# An antibody Fv against a UpxY family transcription antiterminator

The surface this binder covers is made of two helical stretches, part of a strand and the loops around them, and it mixes basic side chains with small polar and nonpolar ones. It belongs to a UpxY family transcription antiterminator from Bacteroidales. Nothing here is measured in a lab: structures and outcomes alike are computed predictions.

Target: MEKENENMHWYVMRTLGRFCETGVKQKLDSCGIRYYQAMKTVVRTLKGKKVISNEPVIPNLLFVYGSKESILPHTAVGKNFQFVYNRCSGKQADCLIVPTKAMDDFIRVADSKEKTRIFMPEEVQLTQGQRIRMIGGALDGVEGYFVKMRGNRRKTLVVVLDGLFGISAGVEPDMVEILN

Starting Fv: VH: QVQLQQSDAELVKPGASVKISCKASGYTDTNYQMHWVKQKPEQGLEWIGYIDFYDLKTKYNEKFKGKATLTADKSSSTAYMQLNSLTSEDSAVYFCKMLPFDYWGQGTTLTVSS VL: DIVMTQSQKFMSTSLGNRVSVTCKASQNVGDLVAWFQQKPGQSPKTLIYSADIRASGVPDRFTGSGSGTDFTLTINNVQSEDLAEYFCQQQYKSLSTFGGGTKLEIK

Co-folded model of the target and the binder:
Amino acid sequence: MEKENENMHWYVMRTLGRFCETGVKQKLDSCGIRYYQAMKTVVRTLKGKKVISNEPVIPNLLFVYGSKESILPHTAVGKNFQFVYNRCSGKQADCLIVPTKAMDDFIRVADSKEKTRIFMPEEVQLTQGQRIRMIGGALDGVEGYFVKMRGNRRKTLVVVLDGLFGISAGVEPDMVEILN
Amino acid sequence: QVQLQQSDAELVKPGASVKISCKASGYTDTNYQMHWVKQKPEQGLEWIGYIDFYDLKTKYNEKFKGKATLTADKSSSTAYMQLNSLTSEDSAVYFCKMLPFDYWGQGTTLTVSS
Amino acid sequence: DIVMTQSQKFMSTSLGNRVSVTCKASQNVGDLVAWFQQKPGQSPKTLIYSADIRASGVPDRFTGSGSGTDFTLTINNVQSEDLAEYFCQQQYKSLSTFGGGTKLEIK
């Protein structure tokens, strides 16, 4: 059995309070711990003018890559940082993780040159979409669903972080591999 | 477990360049940074910079820009530090250090003498 | 640059005693300070990071404390193998800096 990265995961983490995100990020940076925060563009009208801002999809939510042993000390009382847990089912709850492939693909789409949109789970019915892997191009190897989004007439590639949110890409694939 | 093995001690002349290596073993993920630290006798430690194995981006102490160049080979899990235009002030022991795991290499002694 | 000052270059103690090594930053660095141990002829070893988090495998007789500008490494029940030099490092700025070191002698 291969034991590569057996204890390394993308953990879902939260900061306690809106003023704590910067301090937590600085501490993770100082320790060399990789993290990601999903951001979205928000357009507001203020006194008849558009104001464009870049805001967290879910405030105080971070994805943190590492072993539980390396991350856990940063969650001690008073550190304003904690794991998010799966819903308790009558026993000790497990830390919520995101599969590494899903997280990496999400980041690749988010960092691509494609026109992208963040969406919440209620905006898409994944059971009506085909699970695919992109073949060729800048998103080669990205896995997701080819599905119709609410309010859209055409199917798009979507990458989903289960139970949280997803990202759609404004690209129609020429070639895909069907998965399942 | 994780081990950091640095290249052997170097004796070089002023004006030359040297390339010191640091090979990581026992870990195959690229989600780490390799930091470099200089130690002169009786003068303590100086941070030089790091290279991130994930994206190969570097960050340098301003004092060492132009003096040090950090590179990495992901396939061999080896980080390199090249020191240019060597003078006697560059004579020191140089350590690599892996983050976030806080492992240190054994050190490479550089002696610059005519 | 943030200057990290270890005012005592040398300290002497006896086996079983408690000793405290101090480090002062020239500006507020939050809790982003690490402590290292370097035994003669060896590479440094990380003892403490983020002011009070013990690194893996470090005995619980080593503790760190402080925030802002004043930081302390405390060694309880000093053992003979604790003969070493101890350094602090601020990790608050990307231009990280070290203290000058404190050599612990055990009699």

Binder residues are marked heavy or light and numbered sequentially along each chain. A script chooses the substitutions, and each step is made on the best design so far and compared with it.

## Step 1: heavy Y54D, heavy L99V, light I53H

Heavy Tyr54 in CDR-H2 lies against target Arg34, heavy Leu99 in CDR-H3 against target Cys31, and light Ile53 in CDR-L2 against target Pro73 and His74. Is replacing all three positive, negative or null for predicted affinity?

Result: Strongly negative, and the substitutions are dropped. No reliable bound arrangement emerges. Each change shrinks a hydrophobic side chain or makes it polar, so lost packing is plausible, but none can be blamed alone.

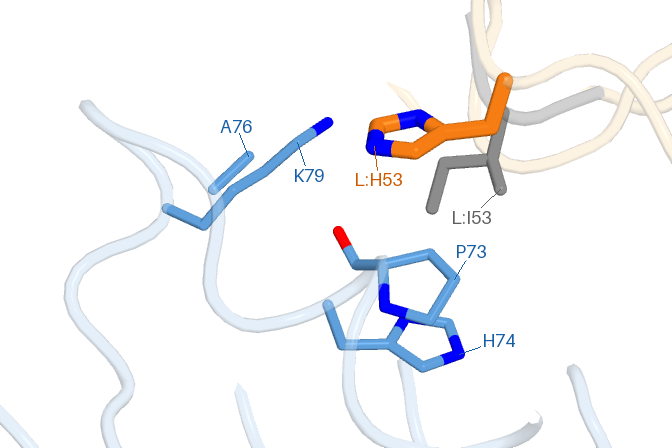
Light I53H laid onto the earlier design's pose, with the old side chain gray, the new one orange, and target Pro73, His74, Ala76 and Lys79 blue. In every panel, a dashed line is a polar contact in that particular model; only those that persist from model to model count as bonds in the text.

## Step 2: heavy D102H

Heavy Asp102 in CDR-H3 has no consistent contact with the target. Is histidine here bad news for predicted binding?

Result: No, it's good news, and D102H is carried forward. The histidine finds no lasting partner either, and heavy Leu99 loses its contact with target Cys31, so the contacts do not explain the gain. Removing the negative charge may affect how the loop sits.

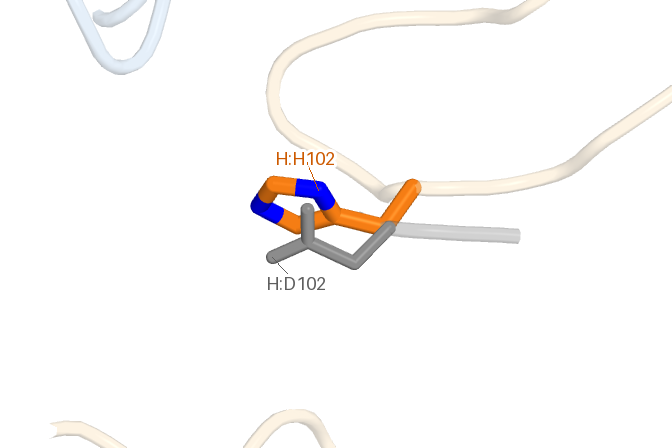
Heavy D102H, with no target residue close enough to be drawn.

## Step 3: heavy Y54G

Heavy Tyr54 rests against target Arg34. Is the glycine variant predicted to bind worse than the best design so far?

Result: Yes, worse, so tyrosine stays. Glycine gives up the Arg34 contact, although heavy Leu99 again meets target Cys31. Arginine offers a flat guanidinium group and an aliphatic stem to lean on, and using them probably takes a sizeable side chain.

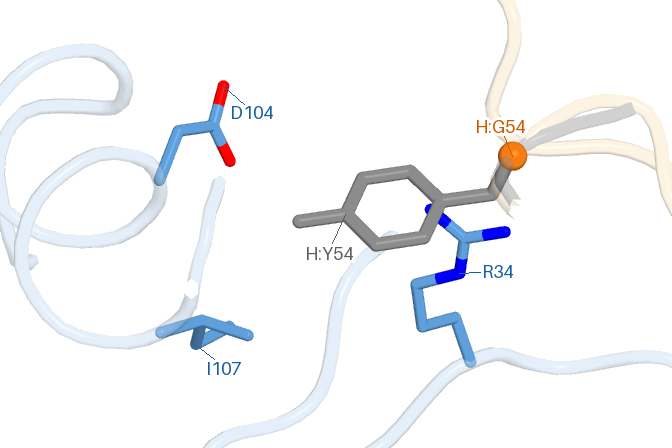
Heavy Y54G with target Arg34, Asp104 and Ile107.

## Step 4: heavy Y27F

Heavy Tyr27 in CDR-H1 touches target Asn5. Does removing its hydroxyl rate as positive, negative or null for predicted affinity?

Result: Null, most likely, and Y27F is not kept. Phenylalanine has no regular target contact, but heavy Asp29 picks up target Asn5 and heavy Leu99 reaches target Cys31. These small exchanges may cancel out.

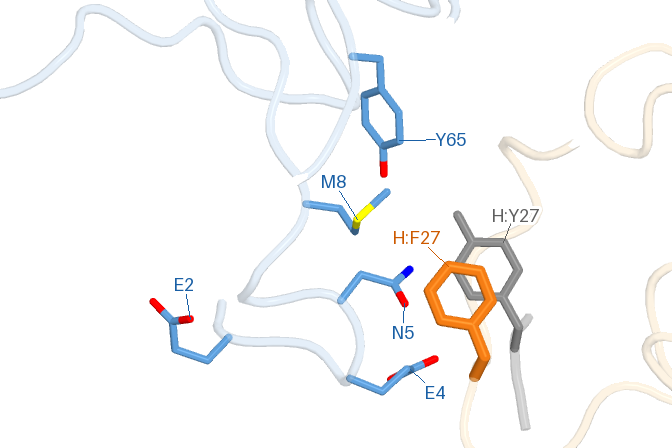
Heavy Y27F with target Glu2, Glu4, Asn5, Met8 and Tyr65.

## Step 5: heavy G26H, P100T, Y103N

Heavy Gly26 in CDR-H1 grazes target Glu2. In CDR-H3, heavy Pro100 fits against target Gly32 and Ile33, and heavy Tyr103 hydrogen-bonds to target Glu4. May I ask whether replacing the three is bad news for modelled binding?

Result: Yes, it's bad news, and they are set aside. Heavy His26 and Asn103 hold no contact. Heavy Thr100 trades proline's packing for a hydrogen bond to the backbone of target Gly32, and heavy Leu99 regains target Cys31. These gains may not repay the lost packing and Glu4 bond, though the effects cannot be separated.

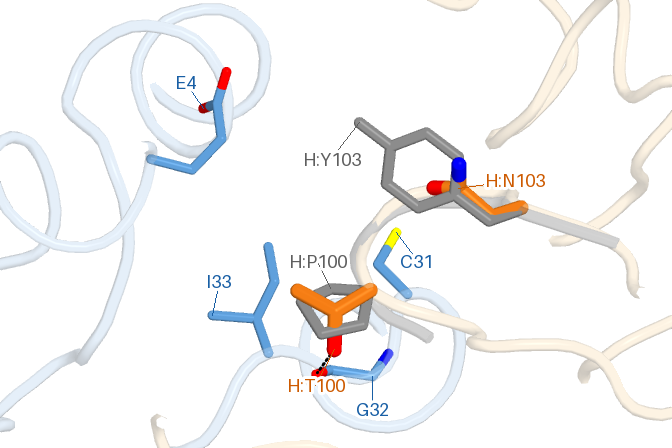
Heavy P100T and Y103N with target Glu4, Cys31, Gly32 and Ile33.

## Step 6: heavy G26N, Y54W, P100F

Larger residues replace heavy Gly26 near target Glu2, heavy Tyr54 on target Arg34, and heavy Pro100 on target Gly32 and Ile33. Is this variant expected to bind worse than the best design so far?

Result: Yes, far worse, and it is discarded. The Fv cannot be placed with confidence. Phenylalanine may be too bulky for proline's place and lacks its backbone constraint, but the other two substitutions could also contribute.

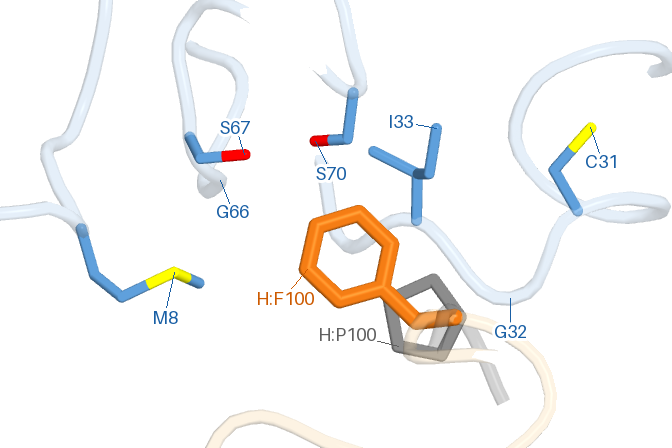
Heavy P100F with target Met8, Cys31, Gly32, Ile33, Gly66, Ser67 and Ser70.

## Step 7: heavy Y54M

Heavy Tyr54, lying along target Arg34, becomes a flexible methionine. Is that positive, negative or null for computed affinity?

Result: Null, most likely, and tyrosine is retained. Methionine also lies along Arg34. Together with the glycine result, this suggests that the position needs packing surface, which does not have to be aromatic.

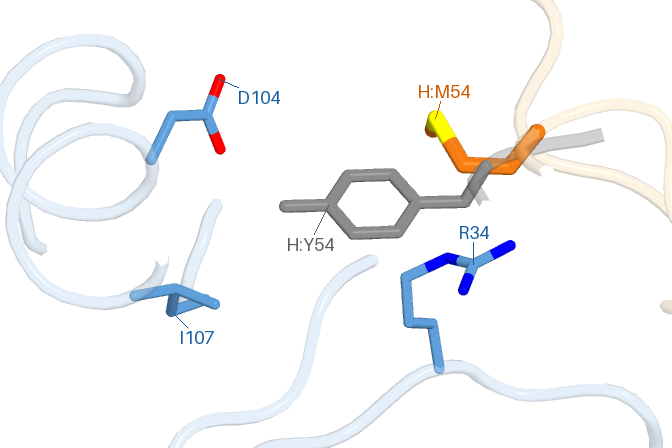
Heavy Y54M with target Arg34, Asp104 and Ile107.

## Step 8: heavy N31D, F53P, H102D

Heavy Asn31 in CDR-H1 hydrogen-bonds to target Arg34 and touches target Tyr65. Heavy Phe53 in CDR-H2 and heavy His102 have no persistent target contacts. Is this set bad news for predicted binding?

Result: Yes, very bad news, and none of it is kept. There is no dependable complex to inspect. H102D undoes the gain of step 2, and proline may distort CDR-H2. Aspartate could in principle pair with Arg34, but its own effect is unknown.

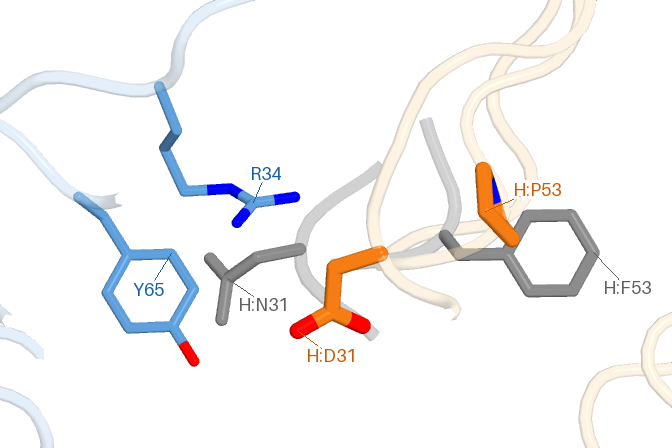
Heavy N31D and F53P with target Arg34 and Tyr65.

## Step 9: heavy D52E, heavy P100F, light D31Q

Heavy Asp52 in CDR-H2 forms a salt bridge with target Arg34, as light Asp31 in CDR-L1 does with target Lys27. Heavy Pro100 covers target Gly32 and Ile33. Is modelled binding worse with all three replaced?

Result: Yes, far worse, and the best design so far stands. Where the variant sits is uncertain. P100F is a suspect because it also appears in step 6, but lengthening one acid and neutralizing another could upset both salt bridges.

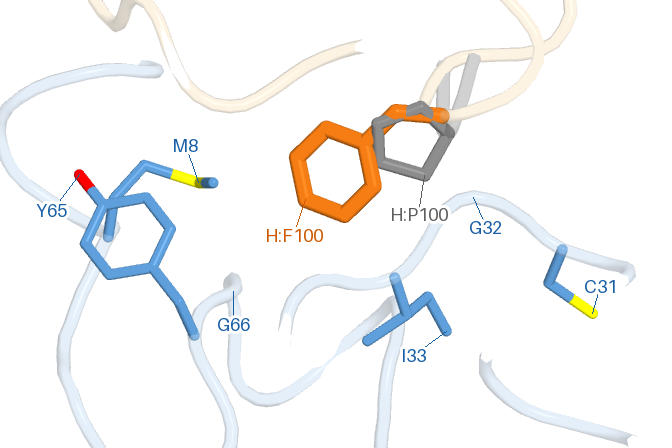
Heavy P100F laid onto the earlier design's pose, with target Met8, Cys31, Gly32, Ile33, Tyr65 and Gly66.

## Step 10: heavy D52N, light D31E, light Y92F

Heavy Asp52 pairs with target Arg34, and light Asp31 with target Lys27. Light Tyr92 in CDR-L3 leans on target Gln26 and hydrogen-bonds to it through its backbone. Are these substitutions positive, negative or null for predicted affinity?

Result: Positive, most likely, and all three are carried forward. Heavy Asn52 lets go of Arg34, while heavy Gln33 now meets target Gly32. Light Glu31 bridges to target Lys79 in place of Lys27, and light Phe92 stays against Gln26, here without the hydrogen bond. Glutamate's longer reach may help, though no substitution is isolated. The salt bridge to Arg34 appears dispensable in this combination.

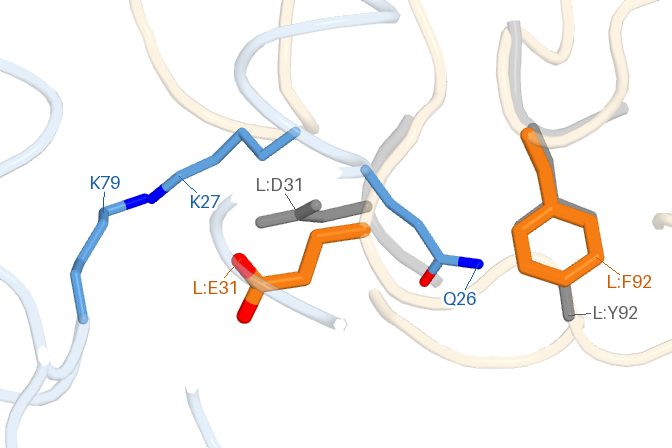
Light D31E and Y92F with target Gln26, Lys27 and Lys79.

## Step 11: light F92Q

Light Phe92 rests on target Gln26. May I ask whether a polar glutamine here is bad news for expected binding?

Result: No, neither good nor bad, and phenylalanine stays. Glutamine keeps no regular contact with the target, which suggests that the ring's packing adds little.

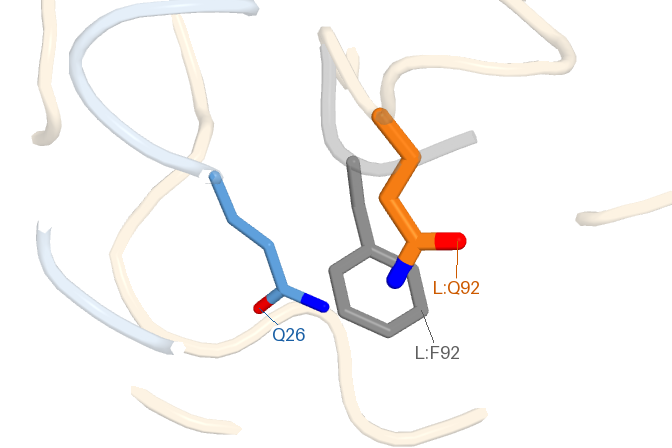
Light F92Q with target Gln26.

## Step 12: heavy Q33M, light E31Q, light Y49F

Heavy Gln33 in CDR-H1 touches target Gly32, light Glu31 pairs with target Lys79, and light Tyr49 in the framework sits against target Cys31. Is this variant predicted to bind worse than the best design so far?

Result: Yes, far worse, and it is dropped. Heavy Met33 still meets Gly32, light Phe49 touches target Cys31 and His74, and heavy Tyr54 gains a hydrogen bond to target Arg34. However, light Gln31 only brushes Lys79, and light Leu32 loses target Ser30. With most packing intact, the missing salt bridge is a likely cause, though E31Q is not tested alone.

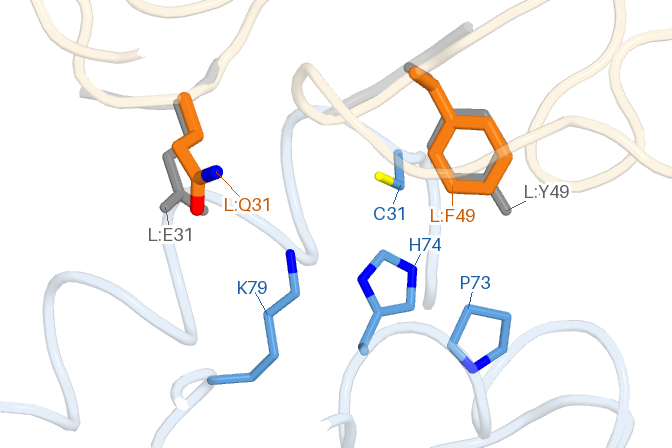
Light Y49F and E31Q with target Cys31, Pro73, His74 and Lys79.

## Step 13: heavy Y27T, heavy T28Y, light L95N

Heavy Tyr27 now only skims target Asn5 and Met8. Its neighbour heavy Thr28 has no settled target contact, nor does light Leu95 in CDR-L3. Does this trio rate as positive, negative or null for computed affinity?

Result: Positive, most likely, and all three are carried forward. Heavy Tyr28 lies against target Glu2, which heavy Thr27 just reaches. Light Asn95 finds no partner, and light Asp52 loses its salt bridge with target Lys79. Moving the ring along by one position may suit the target's N-terminal loop, but the credit belongs to the set.

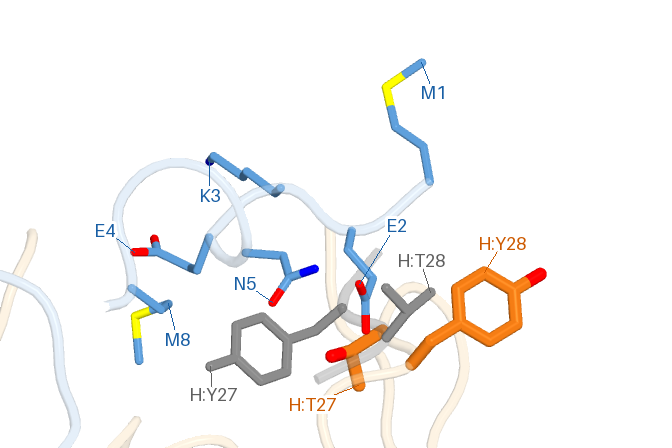
Heavy T28Y and Y27T with target Met1, Glu2, Lys3, Glu4, Asn5 and Met8.

## Step 14: heavy N31R

Heavy Asn31 nestles against target Arg34 and Tyr65, hydrogen-bonding to the former. Is arginine in its place bad news for predicted binding?

Result: Yes, it's bad news, so asparagine stays. Heavy Arg31 keeps the Tyr65 contact and forms salt bridges with target Glu2 and Asp104, but it brings a positive charge close to Arg34. Heavy Tyr28 loses Glu2, and light Phe92 loses a backbone hydrogen bond to target Gln26 that is present in the best design so far. Repulsion and these losses probably outweigh the new bridges.

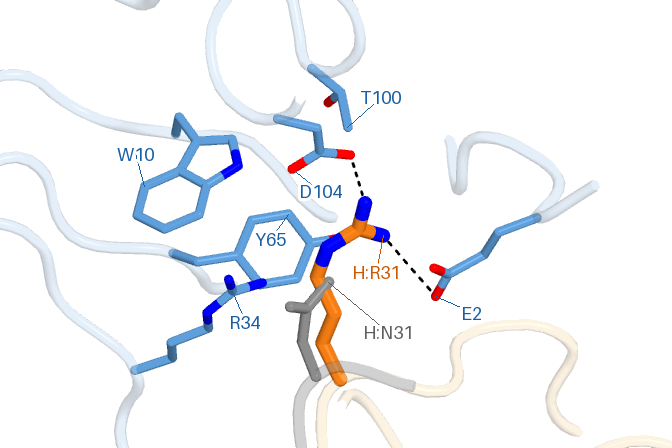
Heavy N31R with target Glu2, Trp10, Arg34, Tyr65, Thr100 and Asp104.

## Step 15: heavy L99Q, heavy P100G, light D52R

Heavy Leu99 sits on target Cys31, and heavy Pro100 on target Gly32 and Ile33. Light Asp52 in CDR-L2 is in slight contact with target Lys79. Is this variant modelled as binding worse than the best design so far?

Result: Yes, far worse, and it is not kept. No trustworthy placement is found, so any explanation is tentative. Glutamine and glycine may strip CDR-H3 of nonpolar surface and stiffness, while arginine may repel Lys79.

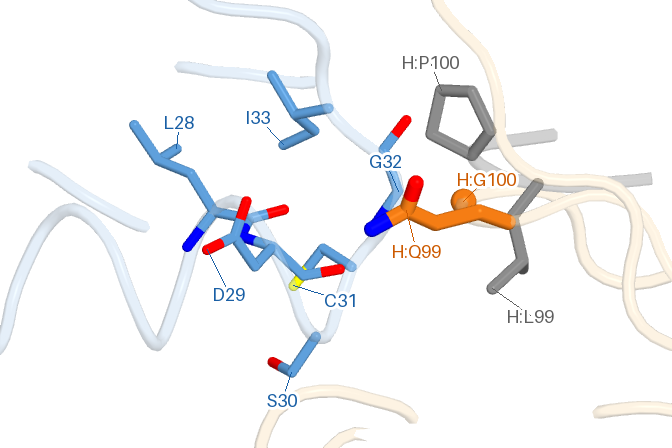
Heavy L99Q and P100G laid onto the earlier design's pose, with target Leu28, Asp29, Ser30, Cys31, Gly32 and Ile33.

## Which design comes out best?

The design from step 13 is the best overall. It carries heavy Y27T, T28Y, D52N and D102H with light D31E, Y92F and L95N. It is predicted to bind far better than the starting Fv, and its interface is modelled with confidence.

Final Fv: VH: QVQLQQSDAELVKPGASVKISCKASGTYDTNYQMHWVKQKPEQGLEWIGYINFYDLKTKYNEKFKGKATLTADKSSSTAYMQLNSLTSEDSAVYFCKMLPFHYWGQGTTLTVSS VL: DIVMTQSQKFMSTSLGNRVSVTCKASQNVGELVAWFQQKPGQSPKTLIYSADIRASGVPDRFTGSGSGTDFTLTINNVQSEDLAEYFCQQQFKSNSTFGGGTKLEIK

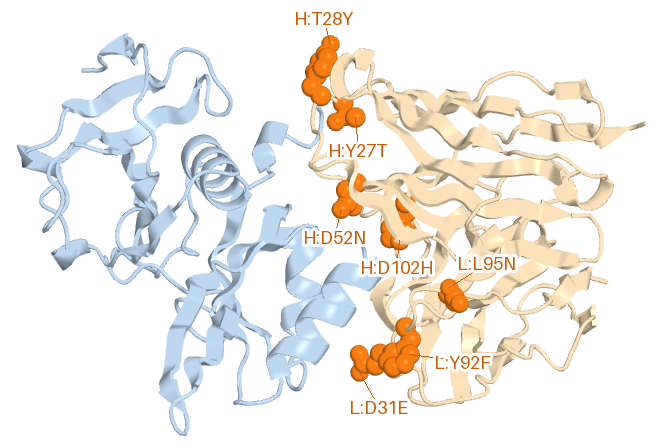
The whole final complex, with the target pale blue, the binder pale orange, and side chains that differ from the start as orange spheres.

## What does this target want from a binder?

Over target Cys31, Gly32 and Ile33, the predictions favor nonpolar packing from heavy Leu99 and the compact, rigid heavy Pro100, flanked by light Tyr49 and heavy Gln33. Every variant that replaces the proline fares worse, although each has other substitutions too.

Around target Arg34 and Tyr65, they favor a small hydrogen-bonding residue at heavy position 31, such as asparagine, and a large packing side chain at heavy position 54, either tyrosine or methionine. Near target Lys27 and Lys79, they favor an acid at light position 31, where the final glutamate bridges both lysines.

Histidine is preferred to aspartate at heavy position 102 despite lacking a stable contact, and heavy Tyr28 against target Glu2 is favored as part of a set. Light position 92 appears tolerant. Heavy Asp29 on target Tyr65, heavy Phe101 on target Met8, and light Leu32 on target Gln26, Lys27 and Ser30 also line the interface but are never varied.

The predictions argue against arginine at heavy position 31 and glycine at heavy position 54. With less certainty, they also argue against neutralizing the acid at light position 31 or disturbing heavy Leu99 and Pro100.